The target is an HPt domain-containing protein from Nitrososphaerota.

Target sequence: MGKGILNFMNSLLAGKFAEAERSLERMEKKSKTPEERRVIHALRGLLNAYQLDDRDSLIYRIFMDADPQENAREVLKALELHLKQLDKGSDGYFEAWSFILKNIKSLPIPHRLRAENQEEAS

Starting nanobody, numbered sequentially along the chain: QVQLAETGGGLVQPGGARTLSCAASESISRLLVIGWYRQAPGKPRELVAEIFDGGFISYGDSLKGRFTISRDNAANTVNLQMNNLAPEDTALYYCNALPILSRDRGNYWGQGTQVTVSS

Predicted structure:
Amino acid sequence: MGKGILNFMNSLLAGKFAEAERSLERMEKKSKTPEERRVIHALRGLLNAYQLDDRDSLIYRIFMDADPQENAREVLKALELHLKQLDKGSDGYFEAWSFILKNIKSLPIPHRLRAENQEEAS
Amino acid sequence: QVQLAETGGGLVQPGGARTLSCAASESISRLLVIGWYRQAPGKPRELVAEIFDGGFISYGDSLKGRFTISRDNAANTVNLQMNNLAPEDTALYYCNALPILSRDRGNYWGQGTQVTVSS
Repeated sequence: MGKGILNFMNSLLAGKFAEAERSLERMEKKSKTPEERRVIHALRGLLNAYQLDDRDSLIYRIFMDADPQENAREVLKALELHLKQLDKGSDGYFEAWSFILKNIKSLPIPHRLRAENQEEAS
Repeated sequence: QVQLAETGGGLVQPGGARTLSCAASESISRLLVIGWYRQAPGKPRELVAEIFDGGFISYGDSLKGRFTISRDNAANTVNLQMNNLAPEDTALYYCNALPILSRDRGNYWGQGTQVTVSS
């Protein structure tokens, strides 16, 4: 599940939506537990938000305005506190986000933001 | 700092319906998760329903099929449609939100709105 998540994210952030969709479908077919299906729901939400260019979504907000690693650490702390305040059990949706955020430095900057930075610099 | 305001509570007859609304001071598109919880006297707080960034919805186990959560981006509200209410649904209903970038504060709670189903 973890390596599949990174493959999906690399394709998505490169703007290769067909490849990202196929990667997600492969993971979905292999999912067996309700928690694994919640992971799939998180990734499908990311795909939808990025395809729609939702600049308020988590994936854009992490890479905008500040250091992505620092933003990722802030969100991880907030997720941990949220889970503690509500329930001490695991949640596949939040675990998917936690995994992505912990690996943020290994992921590319979203392709649309790279294009915008290049235009601004030129 | 997110401020949440719940409306729509009140007295309801058994079998009745009611819609609760949660208005947020920040765009609901900037929230990682927003949802409804409830607490009856002497009982622990429990999840009713929540909407995640990207549109995924999760319901509490005992509430499936009677309650529907939705968001209204134009009104900037998150609504809870409650149907076929029974006395055991009597509780204080709270809105809860986790902003995407909350600076170590975690989530935010509204003050709650009381729903009372007559016995």

None of these nanobodies has been made or assayed, so all structures and effects on binding are predictions.

## Step 1: Position 53

Asp53→Gly, in CDR2, is strongly disfavored by the calculation. In the starting design, Asp53 rests against target Ser57 and makes a backbone hydrogen bond to target Tyr93. With glycine, the nanobody cannot be placed reliably on the target. Removing the side chain may cost a contact and loosen the loop. The starting design remains the running best.

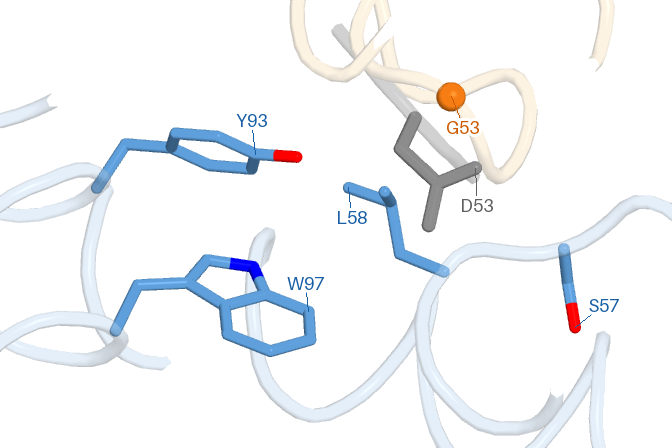
Asp53→Gly, with the old side chain in gray, the new residue in orange and target Ser57, Leu58, Tyr93 and Trp97 in blue. These views use one predicted model apiece and draw its polar contacts as dashes; the text counts only contacts that most of the models share.

## Step 2: Positions 53 and 101

Asp53→Gly + Leu101→Phe is far inferior by the score. Leu101, in CDR3, originally touches target Asn71, but the edited complex is too uncertain to show where the phenylalanine goes. The larger hydrophobic group does not rescue the glycine design, and both edits are dropped.

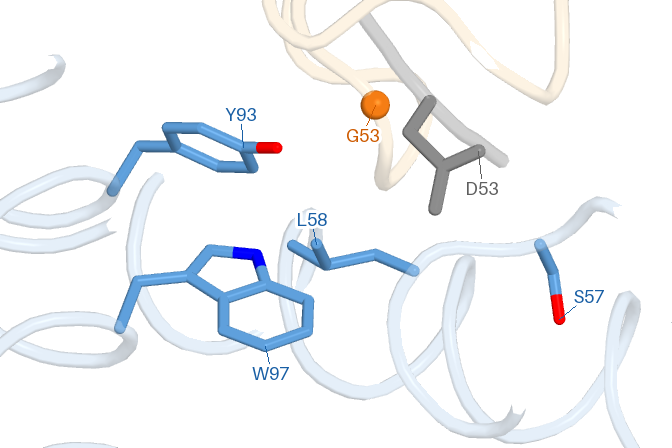
Asp53→Gly beside target Ser57, Leu58, Tyr93 and Trp97.

## Step 3: Positions 32 and 106

The calculation heavily disfavors Leu32→Lys + Gly106→Glu. Beforehand, Leu32 in CDR1 lies against target Leu79, and Gly106 in CDR3 grazes target Leu81. Afterward, no dependable binding geometry emerges. Both edits put a charge near a leucine, which probably carries a desolvation cost, though their effects cannot be separated. Neither is kept.

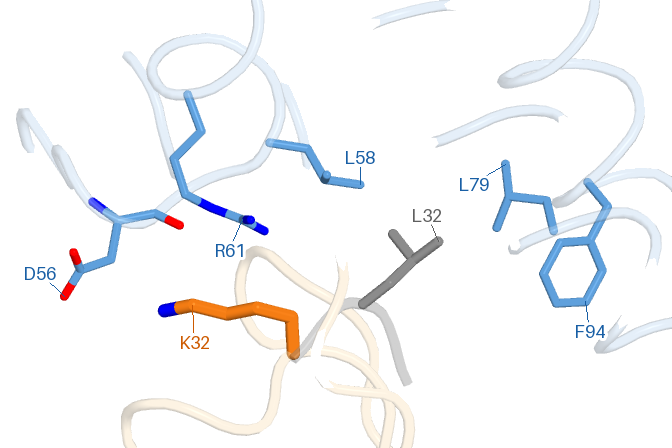
Leu32→Lys among target Asp56, Leu58, Arg61, Leu79 and Phe94.

## Step 4: Positions 98 and 101

By the score, the CDR3 pair Leu98→Pro + Leu101→Val is inferior to the running best. Proline retains the contacts with target Ala78 and His82, while valine meets target Arg61 instead of Asn71. Elsewhere, binder Glu50 gains a hydrogen bond to target His82, but binder Ser29 loses its hold on target Asp56. That loss, or proline's constraint on the backbone, may outweigh the gains. The pair is set aside.

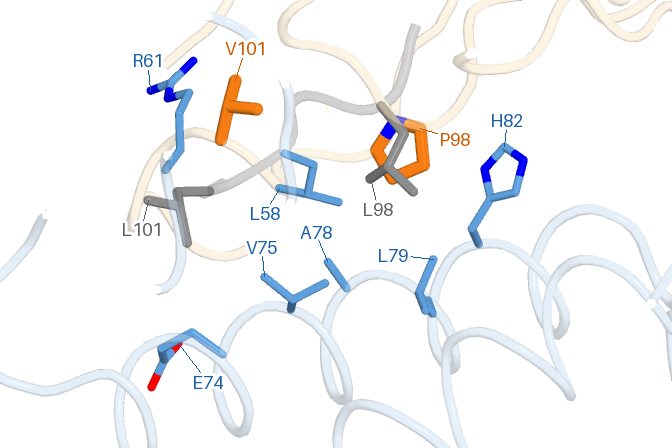
Leu98→Pro + Leu101→Val with target Leu58, Arg61, Ala78, Leu79 and His82.

## Step 5: Position 58

Ser58→Asp, in CDR2, is favored by the calculation. The serine's hydrogen bond to target Arg38 gives way to salt bridges with target Arg38 and Lys88. Pairing with these positive charges plausibly more than pays for approaching the negative target Asp91. In the binder's framework, Tyr37 also picks up target Gln85, and Leu47 reaches target Leu86, although some CDR3 contacts lapse. This design becomes the running best.

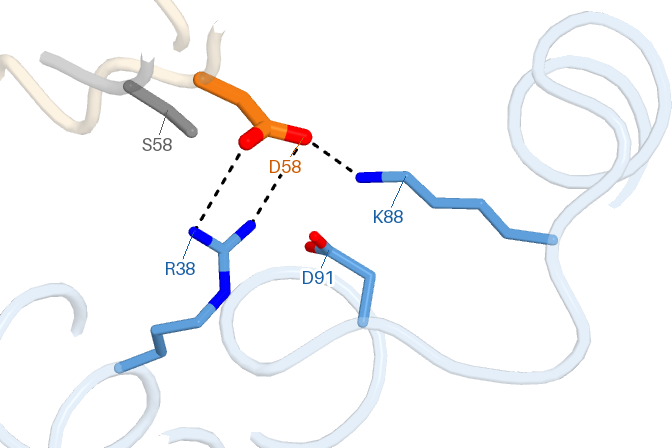
Ser58→Asp with target Arg38, Lys88 and Asp91.

## Step 6: Position 32

Leu32→Phe is about level with the running best by the score. Where leucine touches only target Leu79, the ring also reaches target Leu58, Tyr93, Phe94 and Trp97. Around it, binder Tyr37 trades target Gln85 for Lys88, and binder Val33 leaves target His82. Such exchanges may offset the broader hydrophobic contact. The edit is not adopted at this step.

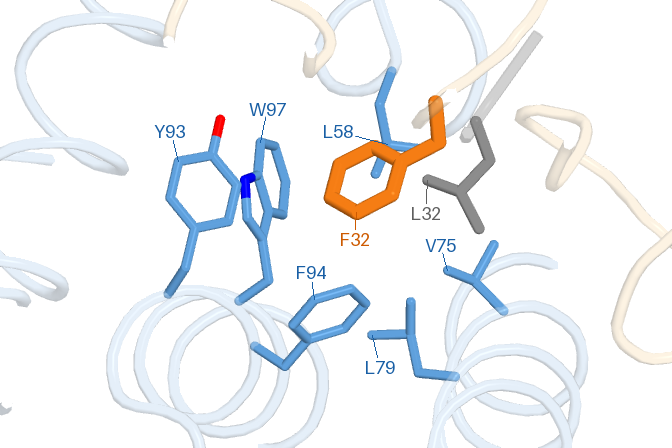
Leu32→Phe among target Leu58, Val75, Leu79, Tyr93, Phe94 and Trp97.

## Step 7: Positions 30 and 56

Arg30→Leu + Phe56→Trp is sharply disfavored by the calculation. In CDR1, leucine still touches target Asp56 but cannot form arginine's salt bridge to it. In CDR2, tryptophan keeps the contacts with target Arg38 and His41 and loses the one with Tyr93. Either edit could be responsible, and both are discarded.

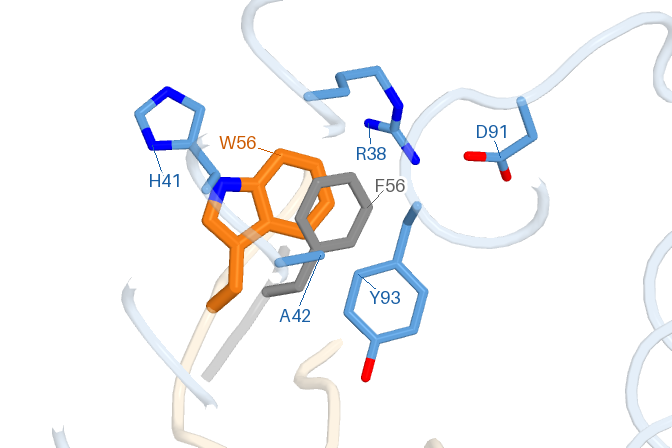
Phe56→Trp near target Arg38, His41, Ala42, Asp91 and Tyr93.

## Step 8: Position 104

The calculation is essentially indifferent to Asp104→Glu. Neither acid at this CDR3 position makes lasting contact with the target, and the only gain is binder Ile100 touching target Ser57. Keeping the same charge at an unengaged position would be expected to matter little. Asp104 stays.

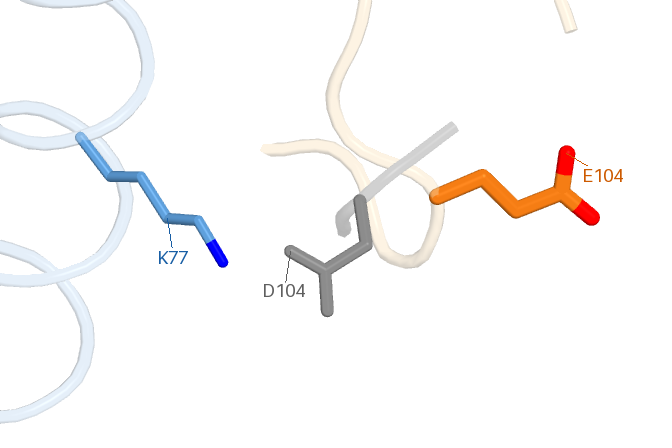
Asp104→Glu with target Lys77.

## Step 9: Positions 32 and 98

Leu32→Phe + Leu98→Phe is superior by the score. Phe32 exchanges target Leu79 for Leu58, Phe94 and Trp97, while Phe98 covers target Ala78, Leu79 and His82, where leucine reaches only Ala78. The nanobody also settles into a different position, gaining backbone hydrogen bonds from its Arg30 to target Arg61 and from its Gly54 to target Asn48.

Since Phe32 alone makes little difference, adding Phe98 appears to tip the balance, perhaps by covering the hydrophobic surface more fully. Whether it would do so without Phe32 is untested. Both edits join Asp58 in the running best.

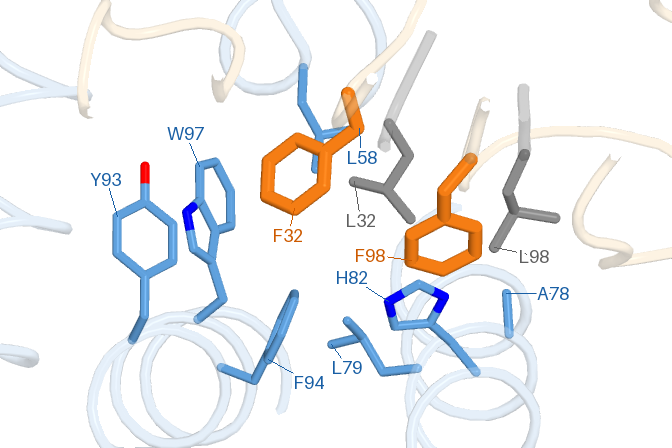
Leu32→Phe + Leu98→Phe with target Leu58, Ala78, Leu79, His82, Phe94 and Trp97.

## Step 10: Position 30

By the score, Arg30→Asn is far inferior. Arginine lies along target Asp56 and Arg61 and forms a salt bridge with the former, whereas the short, neutral asparagine only hydrogen-bonds to Arg61. Backbone hydrogen bonds from binder Gly54 and Leu101 disappear too. Leucine also forfeits the salt bridge in step 7, which suggests that this position needs reach and positive charge. Arg30 is retained.

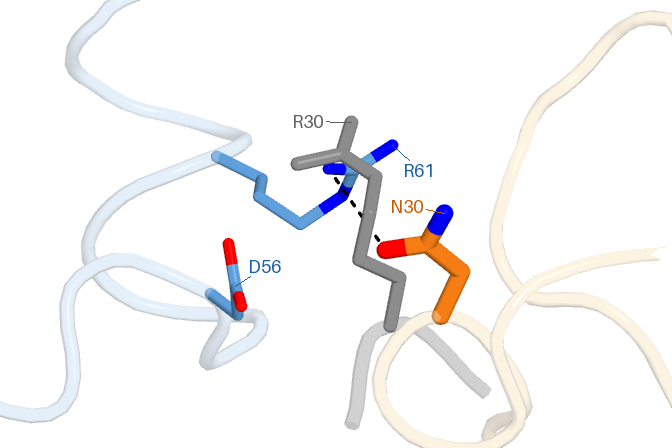
Arg30→Asn beside target Asp56 and Arg61.

## Step 11: Position 56

On its own, Phe56→Trp is strongly disfavored by the calculation. Both rings sit against target His41 and Tyr93, so the local contacts do not explain the result. The bulkier indole may disturb the fit farther away, where binder Phe32 trades target Phe94 for Leu79 and binder Phe98 loses that leucine. The running best keeps Phe56.

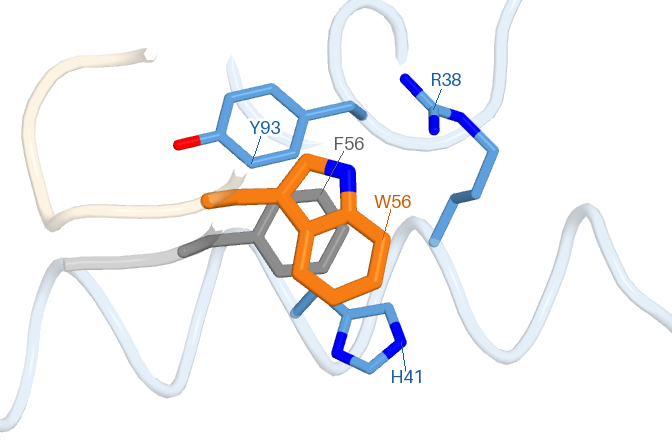
Phe56→Trp with target Arg38, His41 and Tyr93.

## Step 12: Position 100

Ile100→Trp, in CDR3, proves much inferior by the score. Isoleucine nestles among target Leu58, Val75 and Leu79. Tryptophan gives up Leu79 and spreads toward the polar target residues Ser57 and Arg61. Binder Arg103 gains salt bridges to target Glu70 and Glu74, but binder Arg30, Gly54 and Leu101 all lose backbone hydrogen bonds. The large ring probably prevents close seating of the loops, and it is not carried forward.

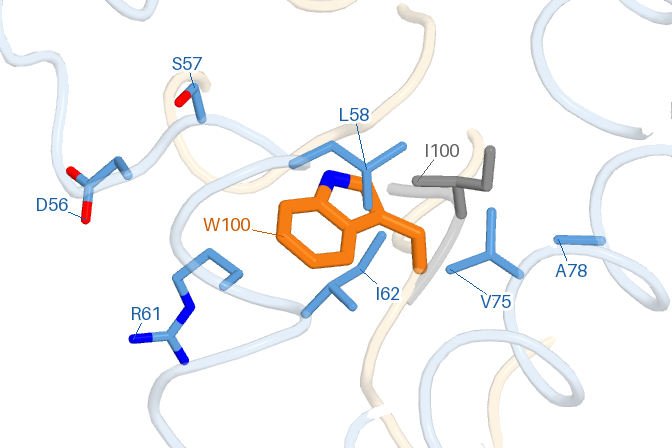
Ile100→Trp among target Ser57, Leu58, Arg61, Ile62 and Val75.

## Step 13: Positions 32 and 98

The calculation strongly disfavors Phe32→Tyr + Phe98→Asp, and the resulting complex is too uncertain to interpret. In the running best, Phe32 faces target Leu58, Phe94 and Trp97, and Phe98 faces target Ala78, Leu79 and His82. A hydroxyl and a carboxylate are likely costly to bury on this mostly nonpolar surface, though the share of each is unknown. Both phenylalanines stay.

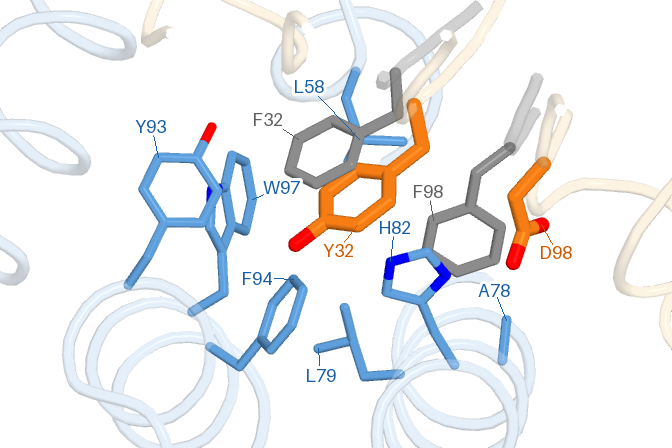
Phe32→Tyr + Phe98→Asp with target Leu58, Ala78, Leu79, His82, Phe94 and Trp97.

## Step 14: Positions 53 and 107

Asp53→Gly + Asn107→Thr is inferior by the score. Here Asp53 touches target Ser57 and hydrogen-bonds to the backbone of target Leu58, and glycine sustains neither contact. In CDR3, Asn107 hydrogen-bonds to target His82 and Gln85, which threonine merely brushes. Lost polar contacts at either site could account for the decline, and neither edit is kept.

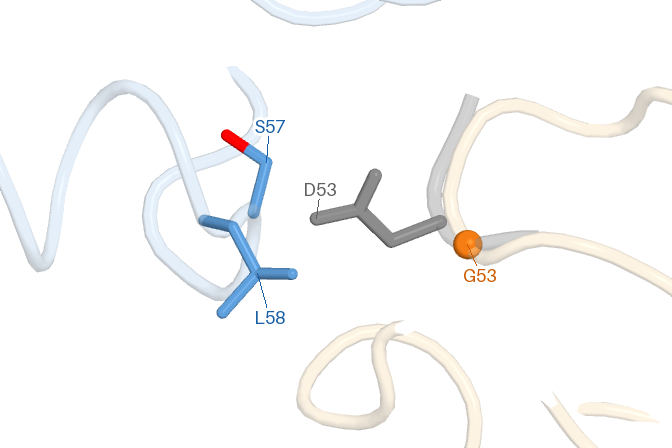
Asp53→Gly next to target Ser57 and Leu58.

## Step 15: Position 105

Arg105→Leu, in CDR3, is disfavored by the calculation. Arginine forms a salt bridge with target Glu74 and leans on target Lys77 and Ala78, while leucine keeps only the Lys77 contact. Relieving the repulsion from that lysine apparently does not make up for what is lost. Arg105 stays.

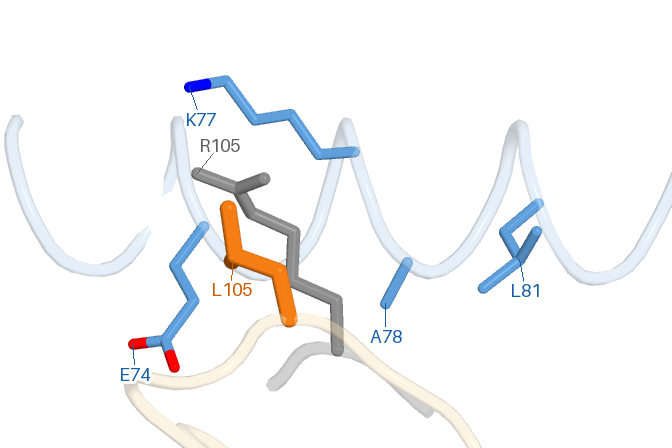
Arg105→Leu with target Glu74, Lys77, Ala78 and Leu81.

## What the target wants

The best design overall comes from step 9 and carries Leu32→Phe + Ser58→Asp + Leu98→Phe. It is far superior to the start by the score, and its interface is predicted with confidence.

Final sequence: QVQLAETGGGLVQPGGARTLSCAASESISRLFVIGWYRQAPGKPRELVAEIFDGGFIDYGDSLKGRFTISRDNAANTVNLQMNNLAPEDTALYYCNAFPILSRDRGNYWGQGTQVTVSS

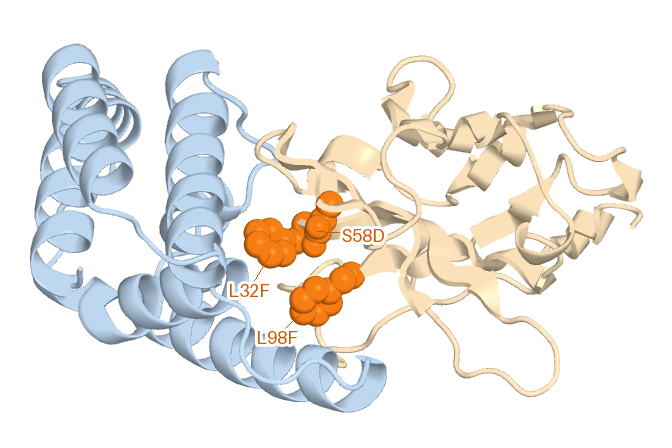
The whole final complex, with the target in pale blue, the binder in pale orange and the side chains that differ from the start as orange spheres.

The predictions favor a hydrophobic center of well-matched size. Binder Phe32 and Phe98, together with Ile100, cover the target surface formed by Leu58, Val75, Ala78, Leu79, Phe94 and Trp97. Beside them, binder Phe52 meets target Tyr93 and Phe94, and binder Phe56 meets target His41 and Tyr93.

Around this center, they favor complementary charges: binder Arg30 against target Asp56, binder Asp58 against target Arg38, and binder Arg105 against target Glu74. They also support keeping binder Asp53 beside target Ser57 and Leu58 and, less certainly, binder Asn107 for its hydrogen bonds to target His82 and Gln85.

The predictions argue against tryptophan at binder positions 56 and 100, glycine at 53, and neutral replacements for the arginines at 30 and 105. Charge at binder position 32 or 98 and proline at 98 also look unfavorable, although that evidence comes only from paired edits. Added bulk appears to improve predicted binding only where it fits the hydrophobic surface and lets the neighboring loops stay seated.